Nanobody design against a plasmid maintenance system antidote protein

The target is a plasmid maintenance system antidote protein: MYVKIGDEIAFHPGECLEEFVESCRMTPYQLASKIGMDVDYVQGLIDGSQSVTKEFAKTMADHYGFADDGQFWLNLQETFDKKVGDRDV

The starting nanobody, numbered sequentially along its chain: DVQLVESGGGLVQAGGSLRVSCAASGRTSILNGMGWFRQAPGKEREFVAAINLRDGSTYYADSVKGRFTISRDSAKNTVYLQMNSLKPEDTAVYYCAAGFGRSALGLTDELFMAYWGQGTQVTVSS

Co-folded model of the target and the binder:
């Protein structure tokens, strides 16, 4: 779940989400069920085909106590988007 | 919720030593790593040291290698940073951070740290 851009590496937020579900001893399907979100969306985050949304960030914060409505997840997405955007054009 | 509380900061003379502590409470079983970052006035926050809570592996910034030691007390969910041979350049607010990463990147990059303490001031006078 990363994109190489010259000498830099852009990590998709899904890298961190995969580590989180493993730390909780869950599968992506179990997480999706627990937080009430679409399993294809959660799997897409892990695969790098989906982006973190404010809904996901808030939902994670409500279930797992991330501060500031889950800004941690939005920051990961913003950093990834910025890096991959720099490689275009 | 996970909460991190730092303690042990203070004023010390150059060449001296200080130990700072970080106590984790709450849902700490999800944490795979804990460590320390610091921010001097007018500078960006930088990595200092980290420990993998599962296997005990440690990581250090080049600027502190050989002088600082990170350790843990697993019975108390507490991580320590022993700072020896302190220099005025070590003056900063020291922040405890924790996250889920198991690799060098996930343990040393502040982007991957999900939980943060409020910081403790360390001041090294010449």
């Amino acid at each position: 779940m990363y994109v190489k851009i010259g000498d830099e590496i852009a990590f998709h937020p899904g890298e961190c989400l995969e580590e989180f579900v493993e730390s909780c001893r869950m599968t992506p399907y179990q997480l999706a069920s627990k937080i009430g979100m679409d399993v294809d969306y959660v799997q897409g985050l892990i695969d790098g085909s989906q982006s973190v949304t404010k809904e996901f960030a808030k939902t994670m914060a409500d279930h797992y106590g991330f501060a500031d409505d889950g800004q941690f997840w939005l920051n990961l997405q913003e950093t990834f988007d910025k890096k991959v955007g720099d490689r275009d054009v | 919720d996970v909460q991190l509380v730092e303690s042990g900061g203070g004023l010390v003379q150059a060449g001296g030593s200080l130990r700072v502590s970080c106590a984790a409470s709450g849902r700490t079983s999800i944490l795979n790593g804990m460590g320390w970052f610091r921010q001097a006035p007018g500078k960006e926050r930088e990595f200092v040291a980290a420990i993998n809570l599962r296997d005990g592996s440690t990581y250090y910034a080049d600027s502190v290698k050989g002088r600082f030691t990170i350790s843990r007390d697993s019975a108390k969910n507490t991580v320590y940073l022993q700072m020896n041979s302190l220099k005025p350049e070590d003056t900063a607010v020291y922040y405890c951070a924790a996250g889920f990463g198991r690799s060098a990147l996930g343990l040393t990059d502040e982007l991957f740290m999900a939980y943060w303490g409020q910081g403790t001031q360390v001041t090294v006078s010449s």

Nothing here was tested in a lab, so all structures and effects on binding are a model's predictions.

Q: What does L107M+T108V+L111P do to the starting design? In the binder's CDR3, Leu107 and Thr108 make no lasting contact, while Leu111 rests on the target's helical Leu76 and Thr79.

A: Predicted binding is much weaker, and the nanobody cannot be placed reliably. Proline may distort the loop and remove a useful hydrophobic contact, but any of the three mutations could contribute. The starting design remains the incumbent, the best so far.

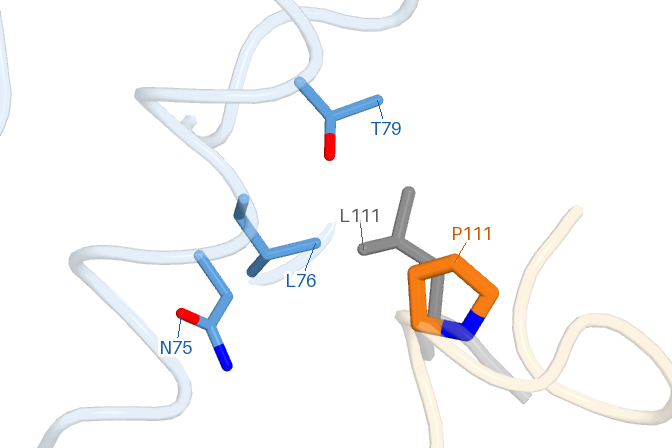
L111P, laid onto the earlier pose near target Asn75, Leu76 and Thr79, with the old side chain gray, the new one orange and target residues blue. Each close-up shows one of several predicted models, with close polar atoms joined by dashes; the discussion ignores those that don't recur across predictions.

Q: How does F100L+F112L fare? In CDR3, Phe100 lies against target Glu19, Phe20 and Phe66, and Phe112 against target Phe11 and Leu76.

A: The predicted loss is large, with no dependable pose. Leucine is hydrophobic but smaller than phenylalanine, so this aromatic surface probably needs at least one of the two rings.

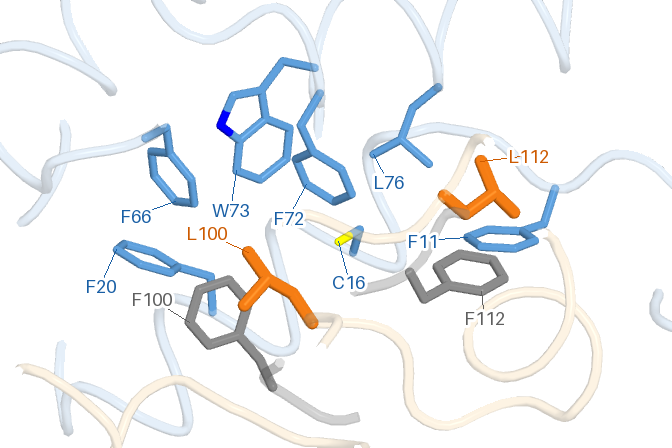
F100L+F112L among target residues including Phe11, Phe20, Phe66 and Leu76.

Q: What follows from G101M+R102D in CDR3? Gly101 only grazes target Glu19, and Arg102 forms a salt bridge with target Glu22.

A: Predicted binding is stronger, and this design becomes the incumbent. Met101 settles against Cys16 and Glu19 on a target helix, while Asp102 has no steady partner. The added packing may outweigh the lost salt bridge, though neither mutation is tried alone.

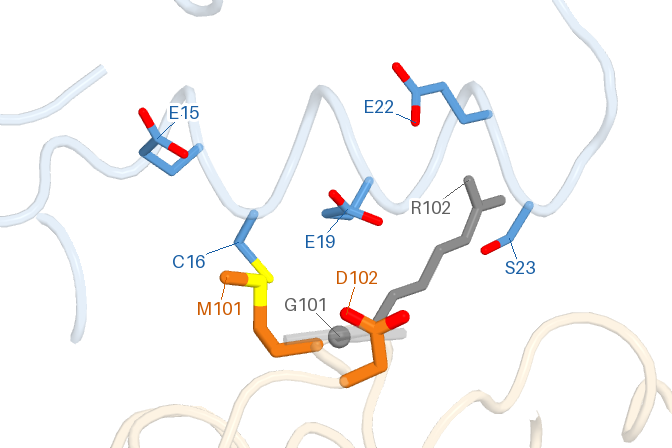
G101M+R102D beside target Cys16, Glu19 and Glu22.

Q: What about M101F, replacing the methionine that touches target Cys16 and Glu19?

A: This gives a large predicted loss, so Met101 stays. Phe101 keeps both contacts and adds target Phe11 and Glu15, so a longer contact list need not mean a better design. A rigid ring may fit this partly acidic surface less well than a flexible chain.

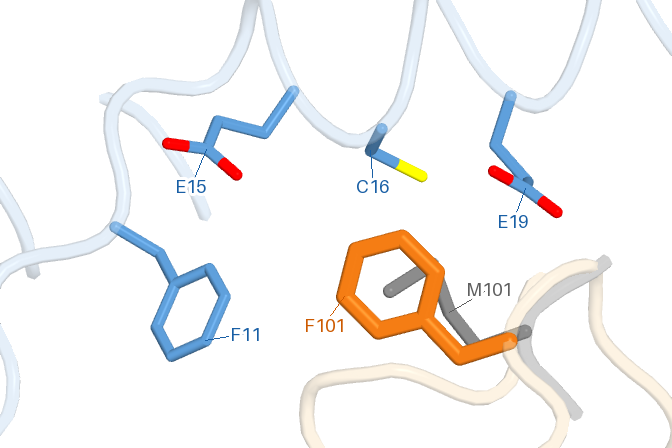
M101F with target Phe11, Glu15, Cys16 and Glu19.

Q: How does I30T+F100Y compare? Ile30 in CDR1 touches target Ser23, and Phe100 sits among target Cys16, Glu19, Phe20 and Phe66.

A: Predicted binding is far weaker, and no trustworthy pose emerges. Both mutations add a hydroxyl to a nonpolar side chain. Burying one without a partner could be costly, but their effects cannot be separated.

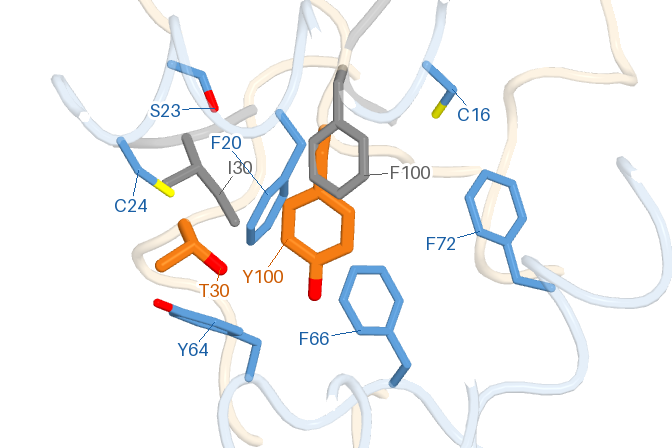
I30T+F100Y near target Cys16, Phe20, Ser23 and Phe66.

Q: What happens with R27A+L111W? Arg27 in CDR1 leans on target Tyr64, and Leu111 on target Asn75, Leu76 and Thr79.

A: The result is a predicted loss. Neither new residue holds a contact, and the pose shifts. Binder Ile30 now meets target Cys16, Glu19 and Phe66, while Phe100 leaves target Phe20 and Phe66, and Asn32 loses its hydrogen bond to target Ser23. Tryptophan's bulk, the missing arginine or both may unseat the nanobody.

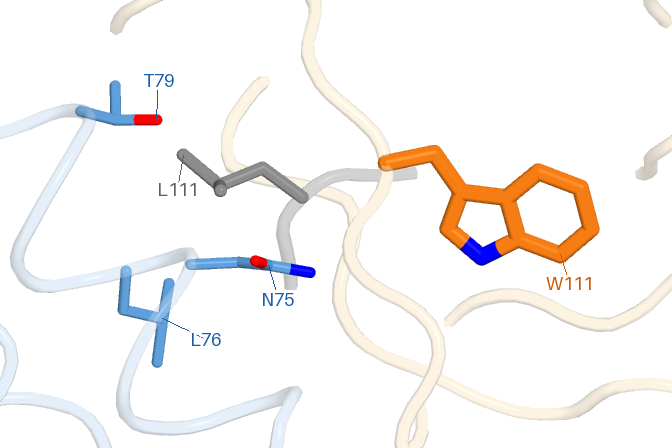
L111W beside target Asn75, Leu76 and Thr79.

Q: What is the effect of G106A+F112Y in CDR3? Gly106 has no regular contact, and Phe112 lies against target Phe11 and Leu76.

A: A predicted gain makes this the incumbent. Tyr112 keeps both contacts and hydrogen-bonds to the backbone of target Phe11, in a strand. Binder Met101 also reaches target Phe11 and Glu15, and Leu105 reaches target Ile9. The new bond is a plausible cause, although Ala106, still without a contact, could help by stiffening the loop.

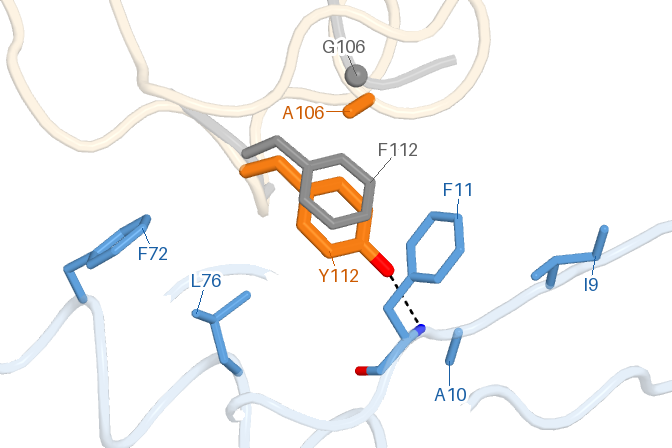
G106A+F112Y near target Ile9, Ala10, Phe11 and Leu76.

Q: Where does N32T+R54H+Y112T lead? Asn32 in CDR1 hydrogen-bonds to target Ser23, Arg54 in CDR2 forms a salt bridge with target Glu19, and Tyr112 bonds to the target's Phe11 backbone while touching Phe11 and Leu76.

A: Predicted binding is much weaker. Thr32 and His54 have no lasting partners, and Thr112 retains only its packing against target Phe11. Minor contacts come and go elsewhere, but losing three polar links together probably matters more.

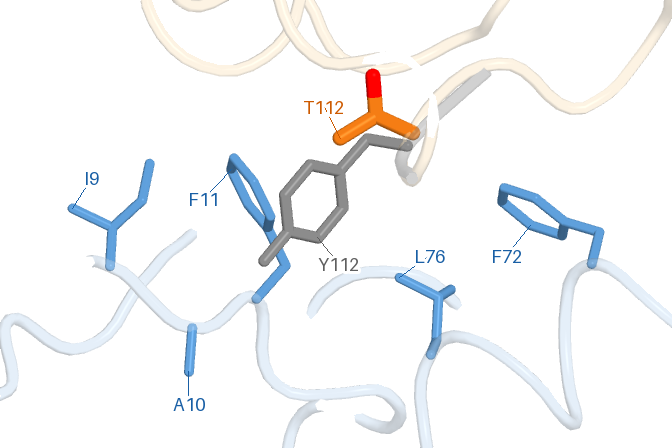
Y112T with target Ile9, Phe11 and Leu76.

Q: What comes of Y112F+Y115K? Tyr112 bonds to the target's Phe11 backbone, while Tyr115, also in CDR3, bonds to the target's Tyr64 backbone and rests on its Phe66.

A: A large predicted loss follows. Phe112 still touches target Phe11 and Leu76 but lacks the hydrogen bond. Lys115 bonds to the backbone of target Gly65 and gives up Phe66. Binder Asp102 also comes close to the like-charged target Glu19, and several peripheral contacts disappear. Either tyrosine, or both, may be needed to hold the loop in place.

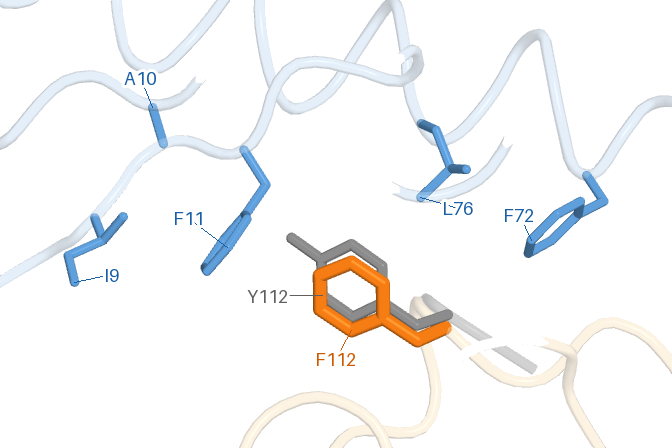
Y112F with target Ala10, Phe11 and Leu76.

Q: How does F100Y+L111F perform? Phe100 contacts target Cys16, Glu19, Phe20 and Phe66, and Leu111 contacts target Asn75, Leu76 and Thr79.

A: Predicted binding is far weaker, with no reliable placement. Both designs containing Tyr100 end this way, which suggests its hydroxyl is unwelcome, but each carries a second mutation that could be responsible.

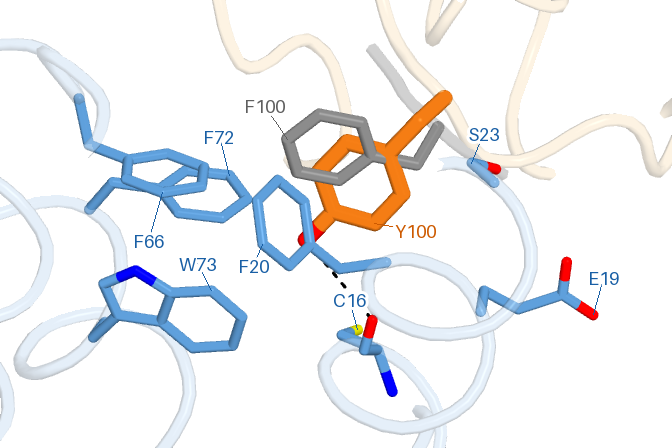
F100Y among target Cys16, Phe20, Phe66, Phe72 and Trp73.

Q: What does A114L do? Ala114 in CDR3 sits against target Phe66 and Phe72 and shares a backbone hydrogen bond with target Ala67.

A: It brings a large predicted loss. Leu114 still touches both rings, but the backbone bond is gone, and binder Tyr115 loses its hold on target Tyr64 and Phe66. The extra bulk probably pushes this stretch of backbone away.

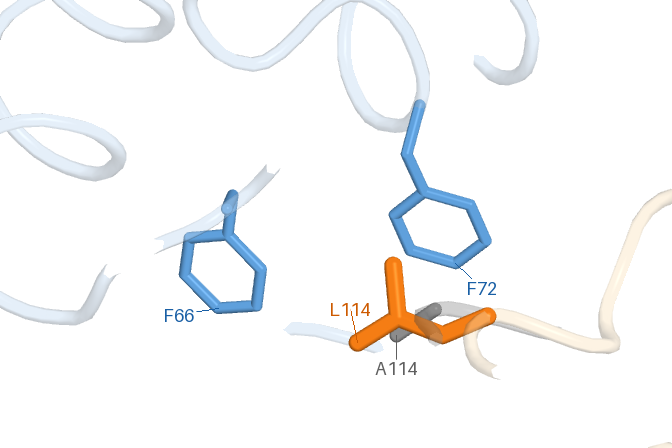
A114L against target Phe66 and Phe72.

Q: And A114R, replacing the same alanine beside target Phe66, Ala67 and Phe72?

A: Predicted binding is weaker, though by less than with leucine. Arg114 touches both rings, and the same backbone bond and Tyr115 contacts vanish. An unbranched, flexible chain may escape the crowding more easily, but alanine still seems the better fit.

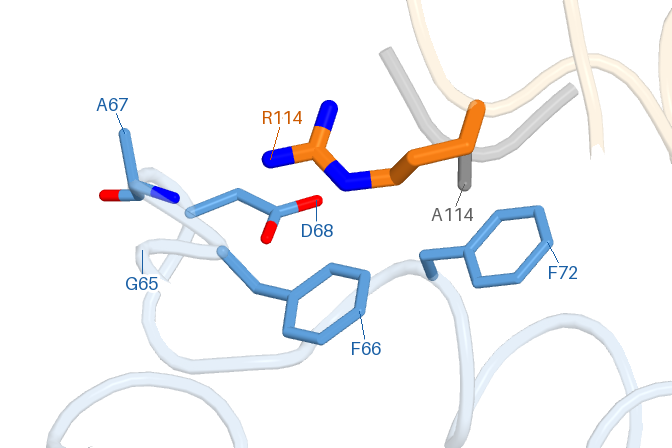
A114R near target Phe66, Ala67, Asp68 and Phe72.

Q: What happens with L111F alone, where leucine meets target Asn75, Leu76 and Thr79?

A: The predicted loss is large. Phe111 merely brushes target Phe72, Leu76 and Thr79, suggesting that a flat ring cannot nestle against this helix. This mutation could therefore explain much of the F100Y+L111F result.

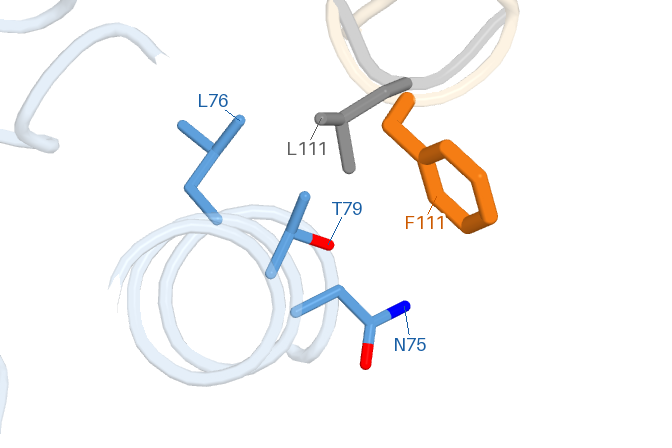
L111F beside target Asn75, Leu76 and Thr79.

Q: How does Y112T fare by itself? Tyr112 bonds to the target's Phe11 backbone and touches Phe11 and Leu76.

A: Predicted binding is weaker. Thr112 keeps only the Phe11 packing, apparently too short for the rest, and binder Leu111 loses target Asn75 and Leu76. The loss is smaller than with N32T+R54H+Y112T, suggesting that Asn32, Arg54 or both also contribute.

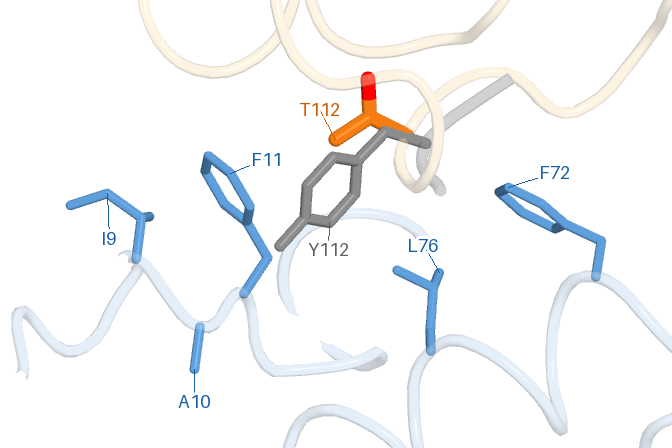
Y112T with target Phe11, Phe72 and Leu76.

Q: What about L111G, removing the side chain that lies along target Asn75, Leu76 and Thr79?

A: The design suffers a large predicted loss. Gly111 makes only glancing contact with target Phe72 and Leu76. It probably leaves a gap and loosens the loop, so too little side chain seems as unsuitable here as too much.

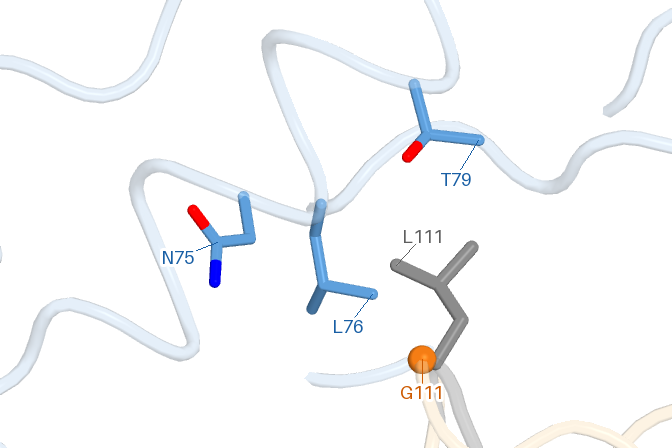
L111G beside target Asn75, Leu76 and Thr79.

Q: What results from T108S, at a CDR3 position with no steady target contact?

A: Predicted binding is stronger, and Ser108 joins the incumbent. It has no steady contact either, and binder Leu105 loses its contact with target Phe11. The contacts do not explain this gain.

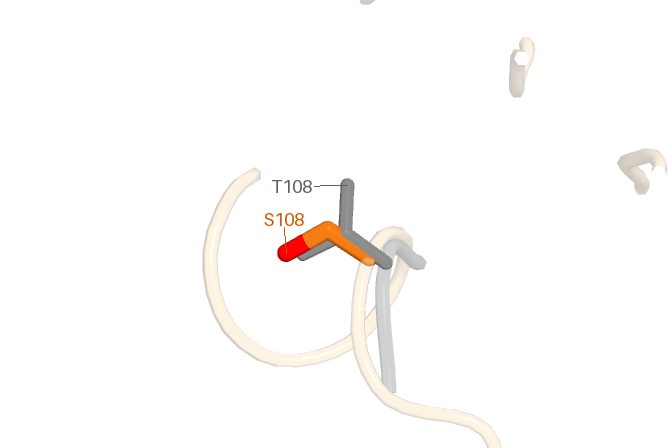
T108S, with no target residue near enough to draw.

Q: How does L111I compare with the leucine that touches target Asn75, Leu76 and Thr79?

A: Predicted binding is about the same, so the incumbent keeps Leu111. Ile111 holds target Leu76 and Thr79 but not Asn75, and binder Met101 slips off target Glu19. A branched aliphatic chain of this size seems to be what the site accepts.

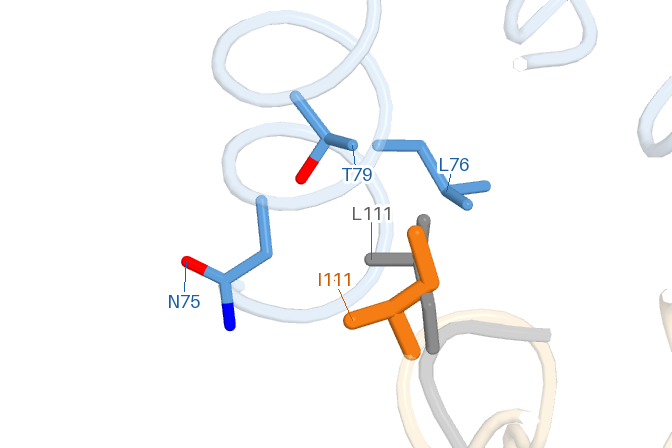
L111I beside target Asn75, Leu76 and Thr79.

Q: What does N52S+L105A+D109N do? Asn52 in CDR2 and Asp109 in CDR3 have no lasting contacts, while Leu105 touches target Ile9.

A: There is a predicted gain, and all three mutations enter the incumbent. Ala105 rests on target Phe11, while Ser52 and Asn109 remain without partners. Binder Ile30 gains a backbone hydrogen bond to target Ser23 but leaves Phe20, and Met101 leaves target Glu19. A closer loop fit or one less negative charge near an acidic target might help, but no single mutation can be credited.

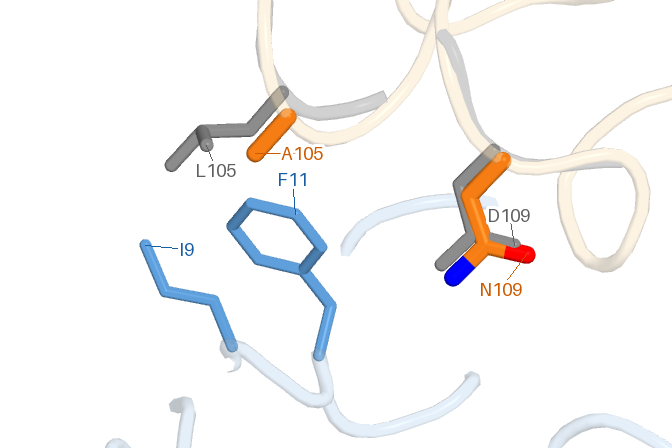
L105A and D109N, with target Ile9 and Phe11.

Q: What is the outcome of F100W+A114L? Phe100 touches target Cys16, Glu19, Phe20 and Phe66, and Ala114 touches target Phe66 and Phe72.

A: Predicted binding is much weaker. Trp100 keeps those contacts and adds target Phe72 and Trp73, Leu114 touches the same two rings, and binder Met101 regains target Glu19. Crowding is plausible, but A114L alone gave a large predicted loss earlier, so tryptophan's own effect is unknown.

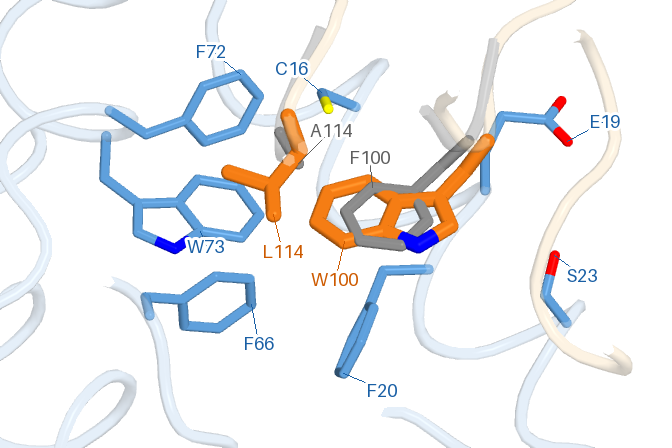
F100W+A114L among target Phe20, Phe66, Phe72 and Trp73.

The best design overall carries N52S+G101M+R102D+L105A+G106A+T108S+D109N+F112Y. Its predicted binding is much stronger than that of the starting design, and its interface is modelled with confidence.

Its sequence is: DVQLVESGGGLVQAGGSLRVSCAASGRTSILNGMGWFRQAPGKEREFVAAISLRDGSTYYADSVKGRFTISRDSAKNTVYLQMNSLKPEDTAVYYCAAGFMDSAAALSNELYMAYWGQGTQVTVSS

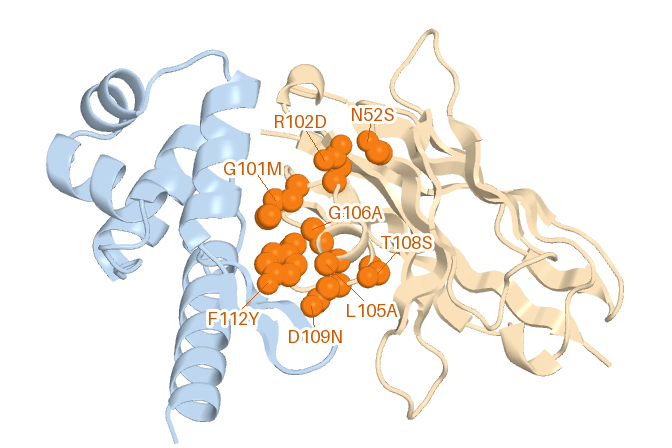
The whole final complex, with the target pale blue, the binder pale orange and side chains that differ from the start as orange spheres.

For this target, the predictions favor a CDR3 that fits a largely hydrophobic surface closely. They favor keeping Phe100 among target Cys16, Glu19, Phe20 and Phe66, although it is never changed alone, with flexible Met101 beside target Phe11, Glu15 and Cys16. Position 111 suits leucine or isoleucine against target Leu76 and Thr79. Position 112 suits tyrosine, which combines packing with a hydrogen bond to the target's Phe11 backbone. Position 114 is best kept as small as alanine, with Tyr115 next to it on target Phe66.

Around this core, the best model has binder Arg27 on target Tyr64, Ile30 and Asn32 bonding to target Ser23, Ala105 on target Phe11, and Arg54 paired with target Glu19, though their individual worth is untested. The predictions argue against phenylalanine at 101, aromatic rings or glycine at 111, threonine at 112 and bulk at 114, and they give reason for caution with any replacement of Phe100.